Student: How does a nanobody grip a site where oily side chains sit among charged ones and backbone groups that need hydrogen-bond partners? The target is a bacterial iron-sulfur cluster assembly accessory protein.

Target: MPVTLTETAASEVKRILGEQSVPDGTVLRVGVKGGGCSGFSYDLNFDSETSEKDRVTDFFGVKLAIEKKFDPYLDGTVIDFVTNDLGQRGFKFTNPNVVKSCGCGSSFSV

Starting nanobody: DVQLVESGGGLVQPGGSLRLSCAASESISSLRFLAWYRQGPGEQRELVAVIWRDGSTNYADSVKGRFTISRDNAKNMVYLLMSNLRPEDTAVYYCNRNIFGPWGQGTQVTVSS

Modelled complex:
């Protein structure tokens, strides 16, 4: 299973965008780029276009687009929205391909 | 990795105006989503205004008609022109290219009589 977005994460995406009119067909694009403290970072954008190179999946009304070339980096990743023990809320990436991650959670190595 | 730095906040009277600036470290011309957010004391961060690559804009209902987002691709800048400011607009304002972060330090806007 490539990448999943939990119901709580999808709800937070919709809450953030919910007062705004967004173009029909808007997708949340998740990718990988070089950089960050561990060599790779998640590349997160909104996009209105997809192609046959993309895997597009709907999670609770949020369309997630991932270019298939990123499967080795992202396969099995779960994007969640959680509250930590200190009451802080944020998006959490749980990526089974990660060998090492930065303490911030936004960069990794494989 | 595009770095975004907010500036232009300050203390202003109700009914006043401010222009916030967001300076990017790299070209913004390809970015499809650029937005201003704000976070008041004890509140969650909320989306205020969006500007898309095609120039279209969206606003939260609370700021519609008073705030204008714009982008200057030649200068790699995003702006938020705030007019007719109210005490309820008091917050730290952030710009970002997504909804996940990382987040900058933001710029404080305080509207007080």
């Amino acid at each position: 299973m490539p990448v999943t977005l939990t119901e709580t994460a999808a709800s937070e995406v919709k809450r953030i965008l919910g007062e705004q009119s967004v173009p029909d067909g808007t997708v949340l694009r998740v990718g990988v780029k070089g950089g960050g403290c561990s060599g790779f970072s998640y590349d997160l954008n909104f996009d209105s276009e997809t192609s046959e190179k993309d895997r597009v999946t709907d999670f609770f009304g949020v369309k997630l687009a991932i270019e298939k070339k990123f499967d080795p980096y992202l396969d099995g990743t779960v994007i969640d929205f959680v509250t930590n023990d200190l009451g802080q809320r944020g998006f959490k990436f749980t990526n089974p391909n990660v060998v090492k991650s930065c303490g911030c959670g936004s960069s990794f190595s494989v | 990795d595009v770095q975004l730095v907010e500036s232009g906040g300050g203390l202003v009277q109700p009914g006043g105006s401010l222009r916030l600036s967001c300076a990017a470290s790299e070209s913004i011309s390809s970015l499809r989503f650029l937005a201003w957010y704000r976070q008041g004391p004890g509140e969650q961060r909320e989306l205020v205004a969006v500007i898309w690559r095609d120039g279209s804009t969206n606003y939260a209902d609370s700021v519609k008609g008073r705030f204008t987002i714009s982008r200057d691709n030649a200068k790699n800048m995003v702006y938020l022109l705030m007019s007719n400011l109210r005490p309820e607009d008091t917050a730290v304002y952030y710009c970002n290219r997504n909804i996940f972060g990382p987040w900058g330090q933001g710029t404080q806007v305080t509207v007080s009589s």

Tutor: It has to cover the oily parts without stranding polar groups away from water. All structures and outcomes here are computed, not measured. Numbering runs sequentially along each chain, not by an antibody scheme.

Student: In the binder's CDR1, do you rate F33L as positive, negative or null for affinity?

Tutor: Negative, by prediction. F33 rests against the target's L17 and F46, and with leucine the complex cannot be placed reliably. The smaller side chain may cover that patch less well than a flat ring. The starting sequence remains the working design.

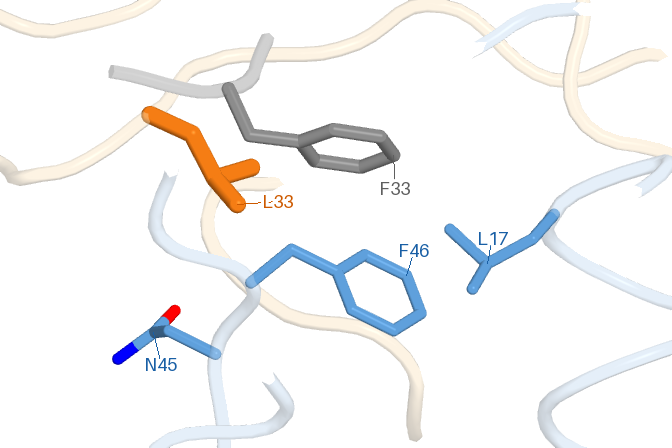
F33L near target L17, N45 and F46, with the old side chain gray, the new one orange and target residues blue. Each close-up shows one of several predicted models, with close polar atoms joined by dashes; a bond that most other predictions lack is treated as absent in the text.

Student: Is R53D+N58I+F100R an upgrade for binding?

Tutor: No, it's a large predicted downgrade, with no dependable binding mode. In CDR2, R53 has no lasting contact, while N58 hydrogen-bonds to the backbone of target S21, which an isoleucine side chain cannot do. In CDR3, F100 lies among the target's L28, L44, F91 and F93, awkward surroundings for a charge. The blame cannot be assigned to any one substitution.

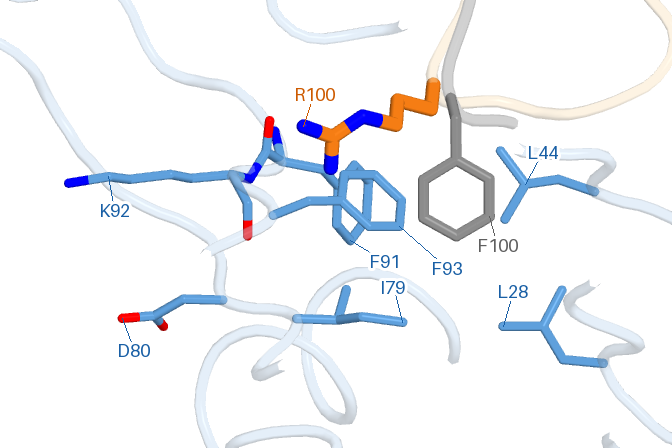
F100R laid onto the earlier pose, near target L28, L44, F91 and F93.

Student: Is complex formation favoured or disfavoured by F100S?

Tutor: Favoured, in the model, and this becomes the working design. Serine keeps contact with target L44 and F91 but gives up L28 and F93. The binder's I99 now reaches L28, L44 and F91, and the backbones of its framework residues L47 and A60 gain hydrogen bonds to target Q20. Removing the ring may let the binder settle more closely.

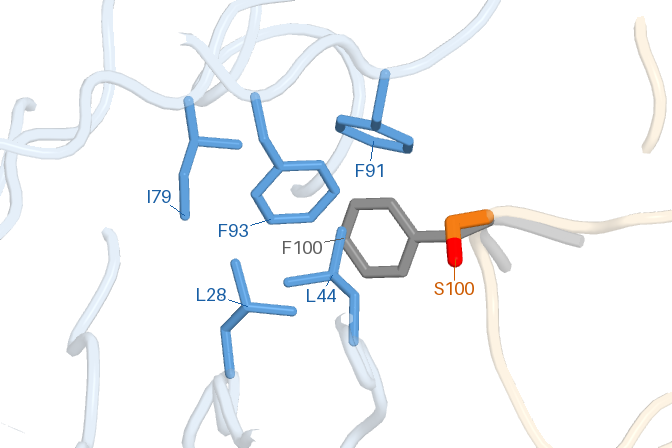
F100S near target L28, L44, F91 and F93.

Student: How do you rate its neighbour's substitution, I99Q?

Tutor: Strongly negative, most likely. I99 nestles among the target's I16, L28, L44, F46 and F91, and its backbone hydrogen-bonds to that of L44. Glutamine yields no trustworthy complex, presumably because its amide finds few partners in this oily pocket.

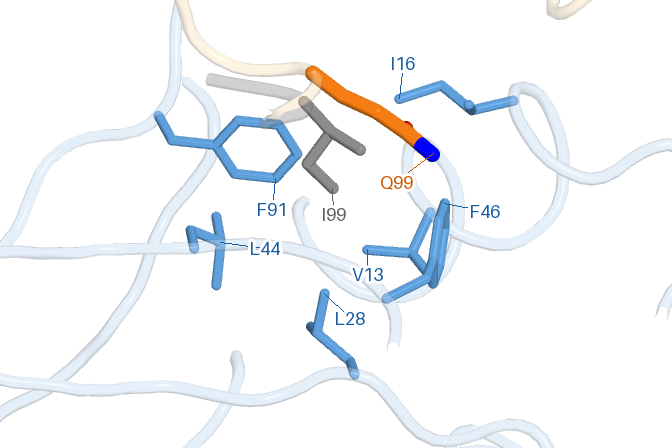
I99Q laid onto the earlier pose, near target I16, L28, L44, F46 and F91.

Student: Is I99E an upgrade over the working design?

Tutor: No, it's predicted to be a steep downgrade, again without a settled pose. Burying a carboxylate in that pocket would mean stripping its water with little in return. Isoleucine stays.

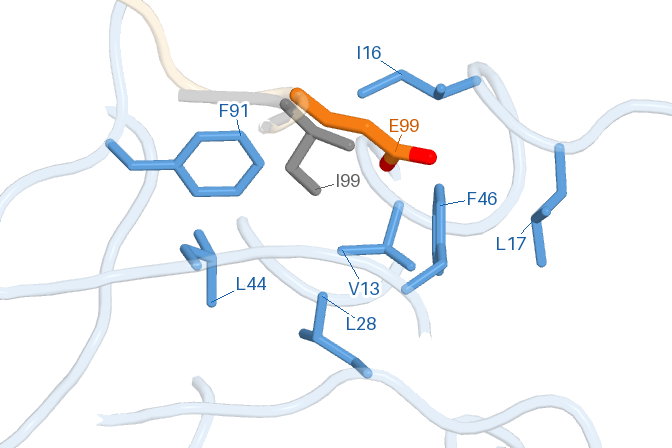
I99E laid onto the earlier pose, near target I16, L28, L44, F46 and F91.

Student: Does R32V, in CDR1, favour or disfavour the complex?

Tutor: It's predicted to favour it, and is carried forward. R32 forms a salt bridge with target D47 but also sits near the target's positive R29. Valine gives up both the attraction and the repulsion, and touches target F46, D47 and S48. The pose shifts: binder W52 gains target L17 and T26, while framework contacts with target R15 are lost. The benefit may come from that reseating as much as from the local change.

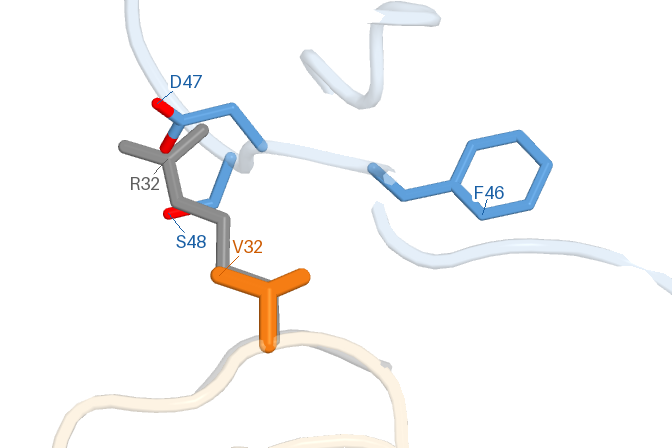
R32V near target F46, D47 and S48, with the old binder laid onto the new pose.

Student: What is your rating for V32P+N98R+S100Q?

Tutor: Positive for predicted affinity, making it the new working design. Proline touches only target D47. In CDR3, R98 turns asparagine's hydrogen bond with target D43 into a salt bridge. Q100 keeps serine's hydrogen bond to the backbone of target L44 and adds one to that of Y42, so its longer reach seems to suit this strand. The pose moves again, and the credit belongs to the set.

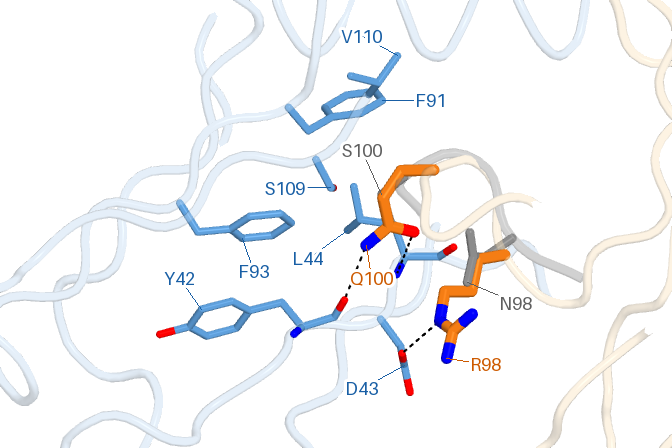
S100Q and N98R near target Y42, D43, L44 and F91.

Student: Is N58R an upgrade?

Tutor: No, the prediction is a large downgrade. N58 bonds to the backbone of target S21 and touches V22. Arginine bonds instead to the backbone of target I16 and L17, while binder F33, Q44 and L47 lose contacts with target N45, R15 and L17, respectively. The longer side chain seems to find new partners at the expense of the wider fit.

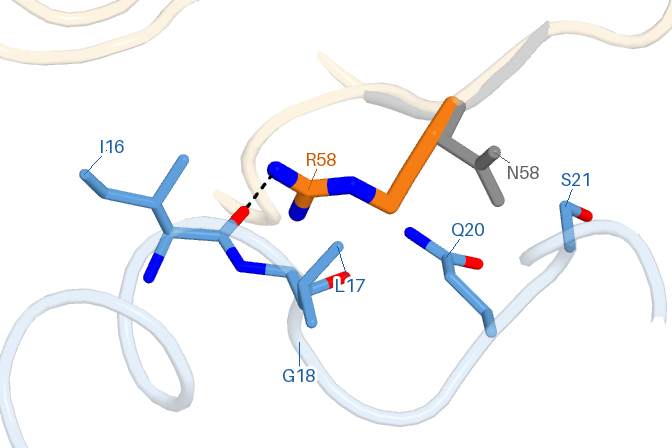
N58R near target I16, L17, Q20 and S21, with the old binder laid onto the new pose.

Student: Is complex formation favoured or disfavoured by F33H+I99H+Q100R?

Tutor: Heavily disfavoured in the model, which finds no convincing pose. Polar histidines replace F33, which lies against target N45 and F46, and the pocket-filling I99. A charge replaces Q100's backbone-binding amide. The earlier results at 99 make that histidine a suspect, but it isn't isolated.

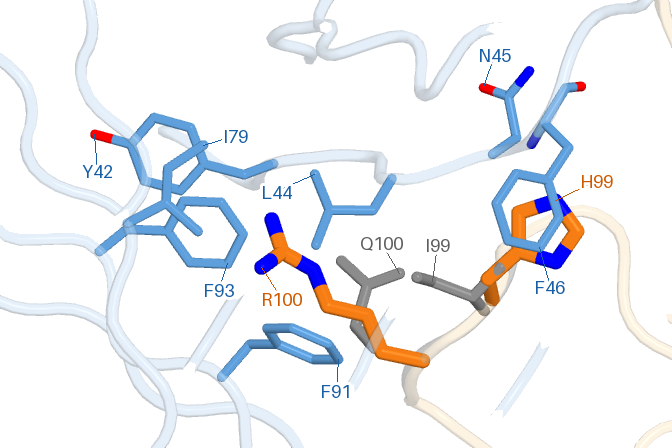
I99H and Q100R laid onto the earlier pose, near target Y42, L44, F46 and F91.

Student: Positive, negative or null for Y59R, in CDR2?

Tutor: Null, most likely, so the working design stands. Tyrosine and arginine both only graze target Q20, leaving little to gain or lose. The salt bridge from binder R53 to target D47, which has formed since the start, disappears without evident cost.

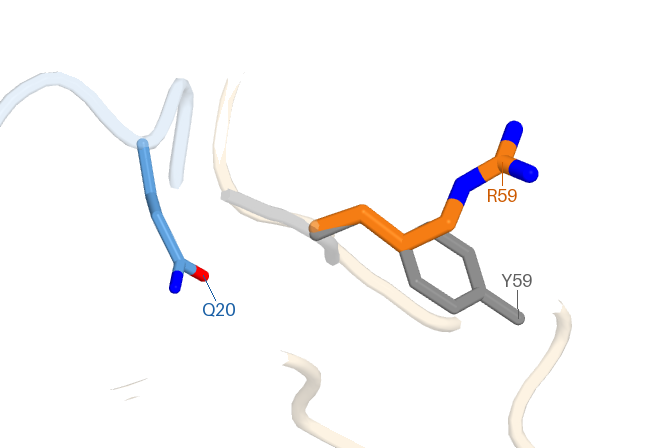
Y59R near target Q20.

Student: Is P32R+R98N+Q100L an upgrade?

Tutor: No, it's expected to bind far less well. R32 regains its salt bridge to target D47, along with the repulsion from R29. N98 touches target N45 but loses the bridge to D43. L100 contacts the target's Y42, L44, F91 and F93, yet gives up glutamine's bonds to the backbone. The added oily contact apparently fails to repay the combined losses.

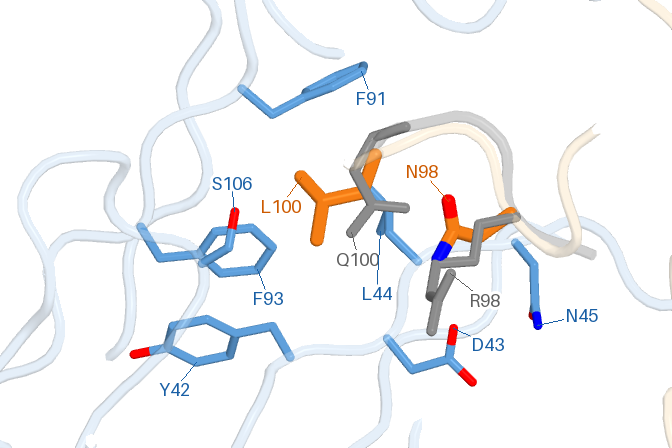
Q100L and R98N near target Y42, D43, L44, N45 and F91.

Student: Does P32G+V50N+G101Y favour the complex or disfavour it?

Tutor: It strongly disfavours it, by prediction. G32 loses proline's contact with target D47, and N50 in CDR2 loses valine's faint touch on Q20. In CDR3, glycine 101 only brushes target S109 and V110, whereas tyrosine leans on R89. The pose shifts, and binder L47 lets go of target Q20. Swapping glycines in and out could alter loop shape, though no single cause is established.

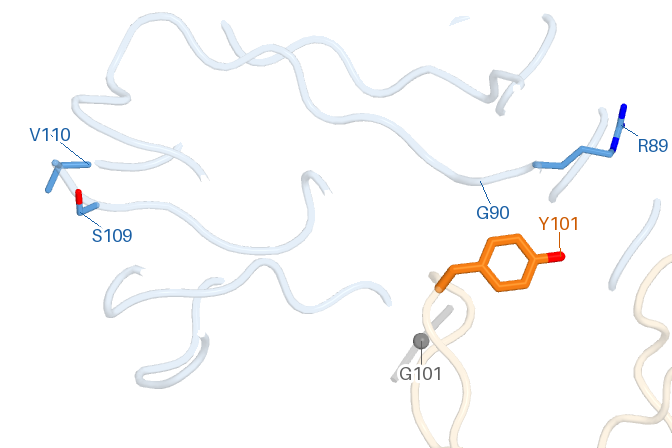
G101Y near target R89, S109 and V110.

Student: How would you rate S30G, in CDR1?

Tutor: Null for predicted affinity. Neither residue makes lasting contact with the target, which probably explains the indifference. Serine stays.

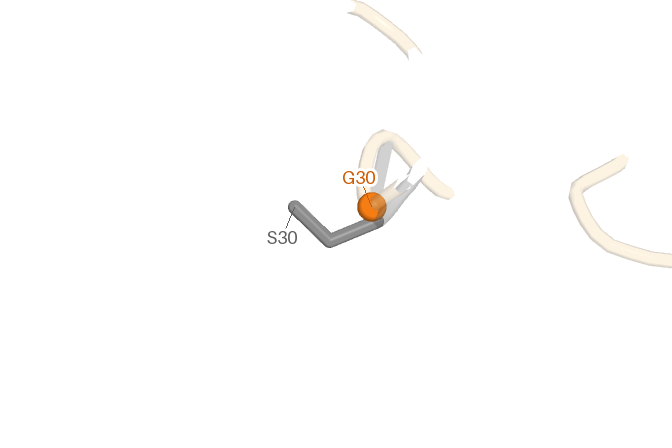
S30G, with no target residue close enough to be drawn.

Student: Is P32R+Y59S+R98L an upgrade?

Tutor: No, it's a predicted sideways move and isn't kept. R32 again pairs with target D47 near R29, S59 grazes Q20 as tyrosine did, and L98 touches D43 without a salt bridge. So arginine at 32 and an uncharged 98 can be tolerated together. That casts suspicion on Q100L in P32R+R98N+Q100L, although the variants also differ at 59 and 98.

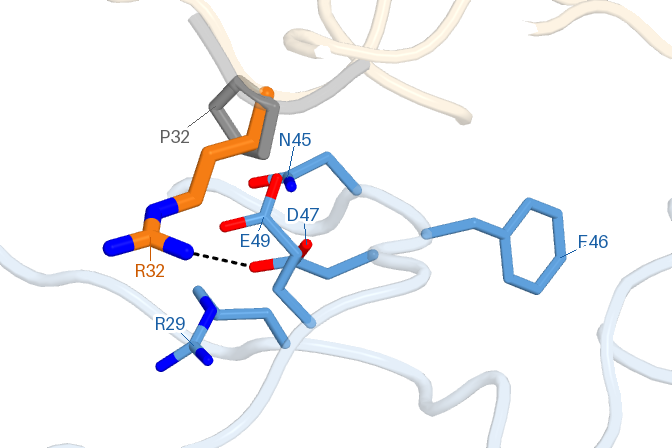
P32R near target R29, F46 and D47.

Student: Is complex formation favoured or disfavoured by R53N?

Tutor: Sharply disfavoured, according to the model, with no reliable pose. In the working design, R53 forms salt bridges with the target's D47 and E49, which neutral, shorter asparagine cannot replace. Since other variants lose the D47 bridge harmlessly, the E49 pairing or the overall positive charge may matter more.

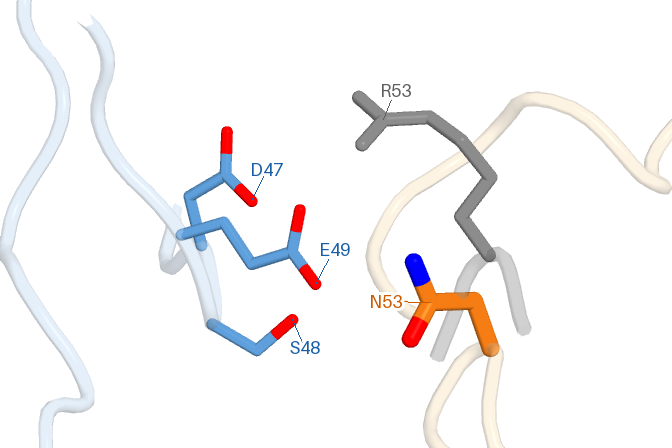
R53N near target D47, S48 and E49.

Student: How do you rate D54Y+N58L+Q100L?

Tutor: Very negative, most likely, as no well-defined complex emerges. Tyrosine removes a CDR2 negative charge close to target E49, which might sound helpful. But the leucines cannot make the side-chain hydrogen bonds that N58 and Q100 offer to the target's backbone. Those losses are plausible causes, though the effects can't be separated.

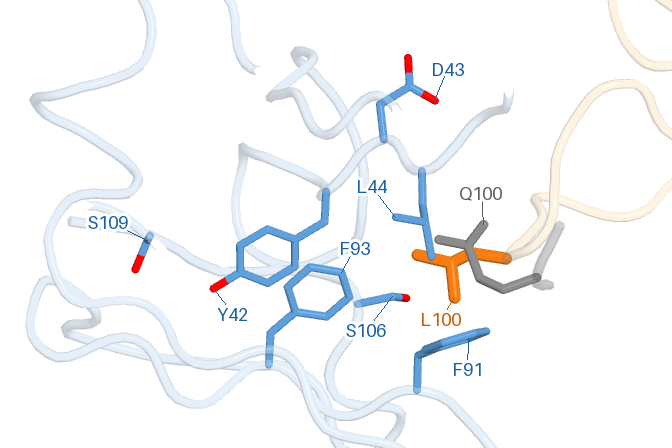
Q100L near target Y42, L44, F91 and F93.

Student: Which design comes out best overall?

Tutor: The working design, which carries R32P+N98R+F100Q relative to the start. It is predicted to bind far better, with a confidently modelled interface.

Final sequence: DVQLVESGGGLVQPGGSLRLSCAASESISSLPFLAWYRQGPGEQRELVAVIWRDGSTNYADSVKGRFTISRDNAKNMVYLLMSNLRPEDTAVYYCNRRIQGPWGQGTQVTVSS

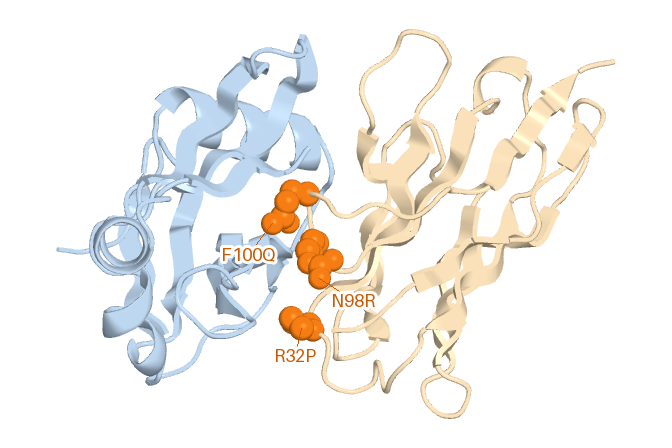
The whole final complex, with the target pale blue, the binder pale orange and side chains that differ from the start as orange spheres.

Student: What does this target want from a binder?

Tutor: The predictions favour a hydrophobic anchor, binder I99, in the pocket formed by target I16, L28, L44, F46 and F91. Beside it, they favour a neutral polar residue at 100 that bonds to the backbone of target Y42 and L44. Binder F33, W52 and L47 cover the surface around target F46, V22 and L17, though only F33 is probed by substitution, and there the ring is preferred.

Around that core, the models favour a compact asparagine at 58 for the backbone of target S21, and arginine at 53 facing target D47 and E49. Binder R97 and R98 pair with target D43, although the bridge from 98 appears replaceable. Valine or proline suits 32, with the preference depending on context, and positions 30 and 59 look tolerant.

The predictions argue against polar or charged side chains at 99, a long arginine at 58, and losing the charge at 53. More tentatively, they warn against trading the hydrogen bonds at 58 and 100 for oily bulk.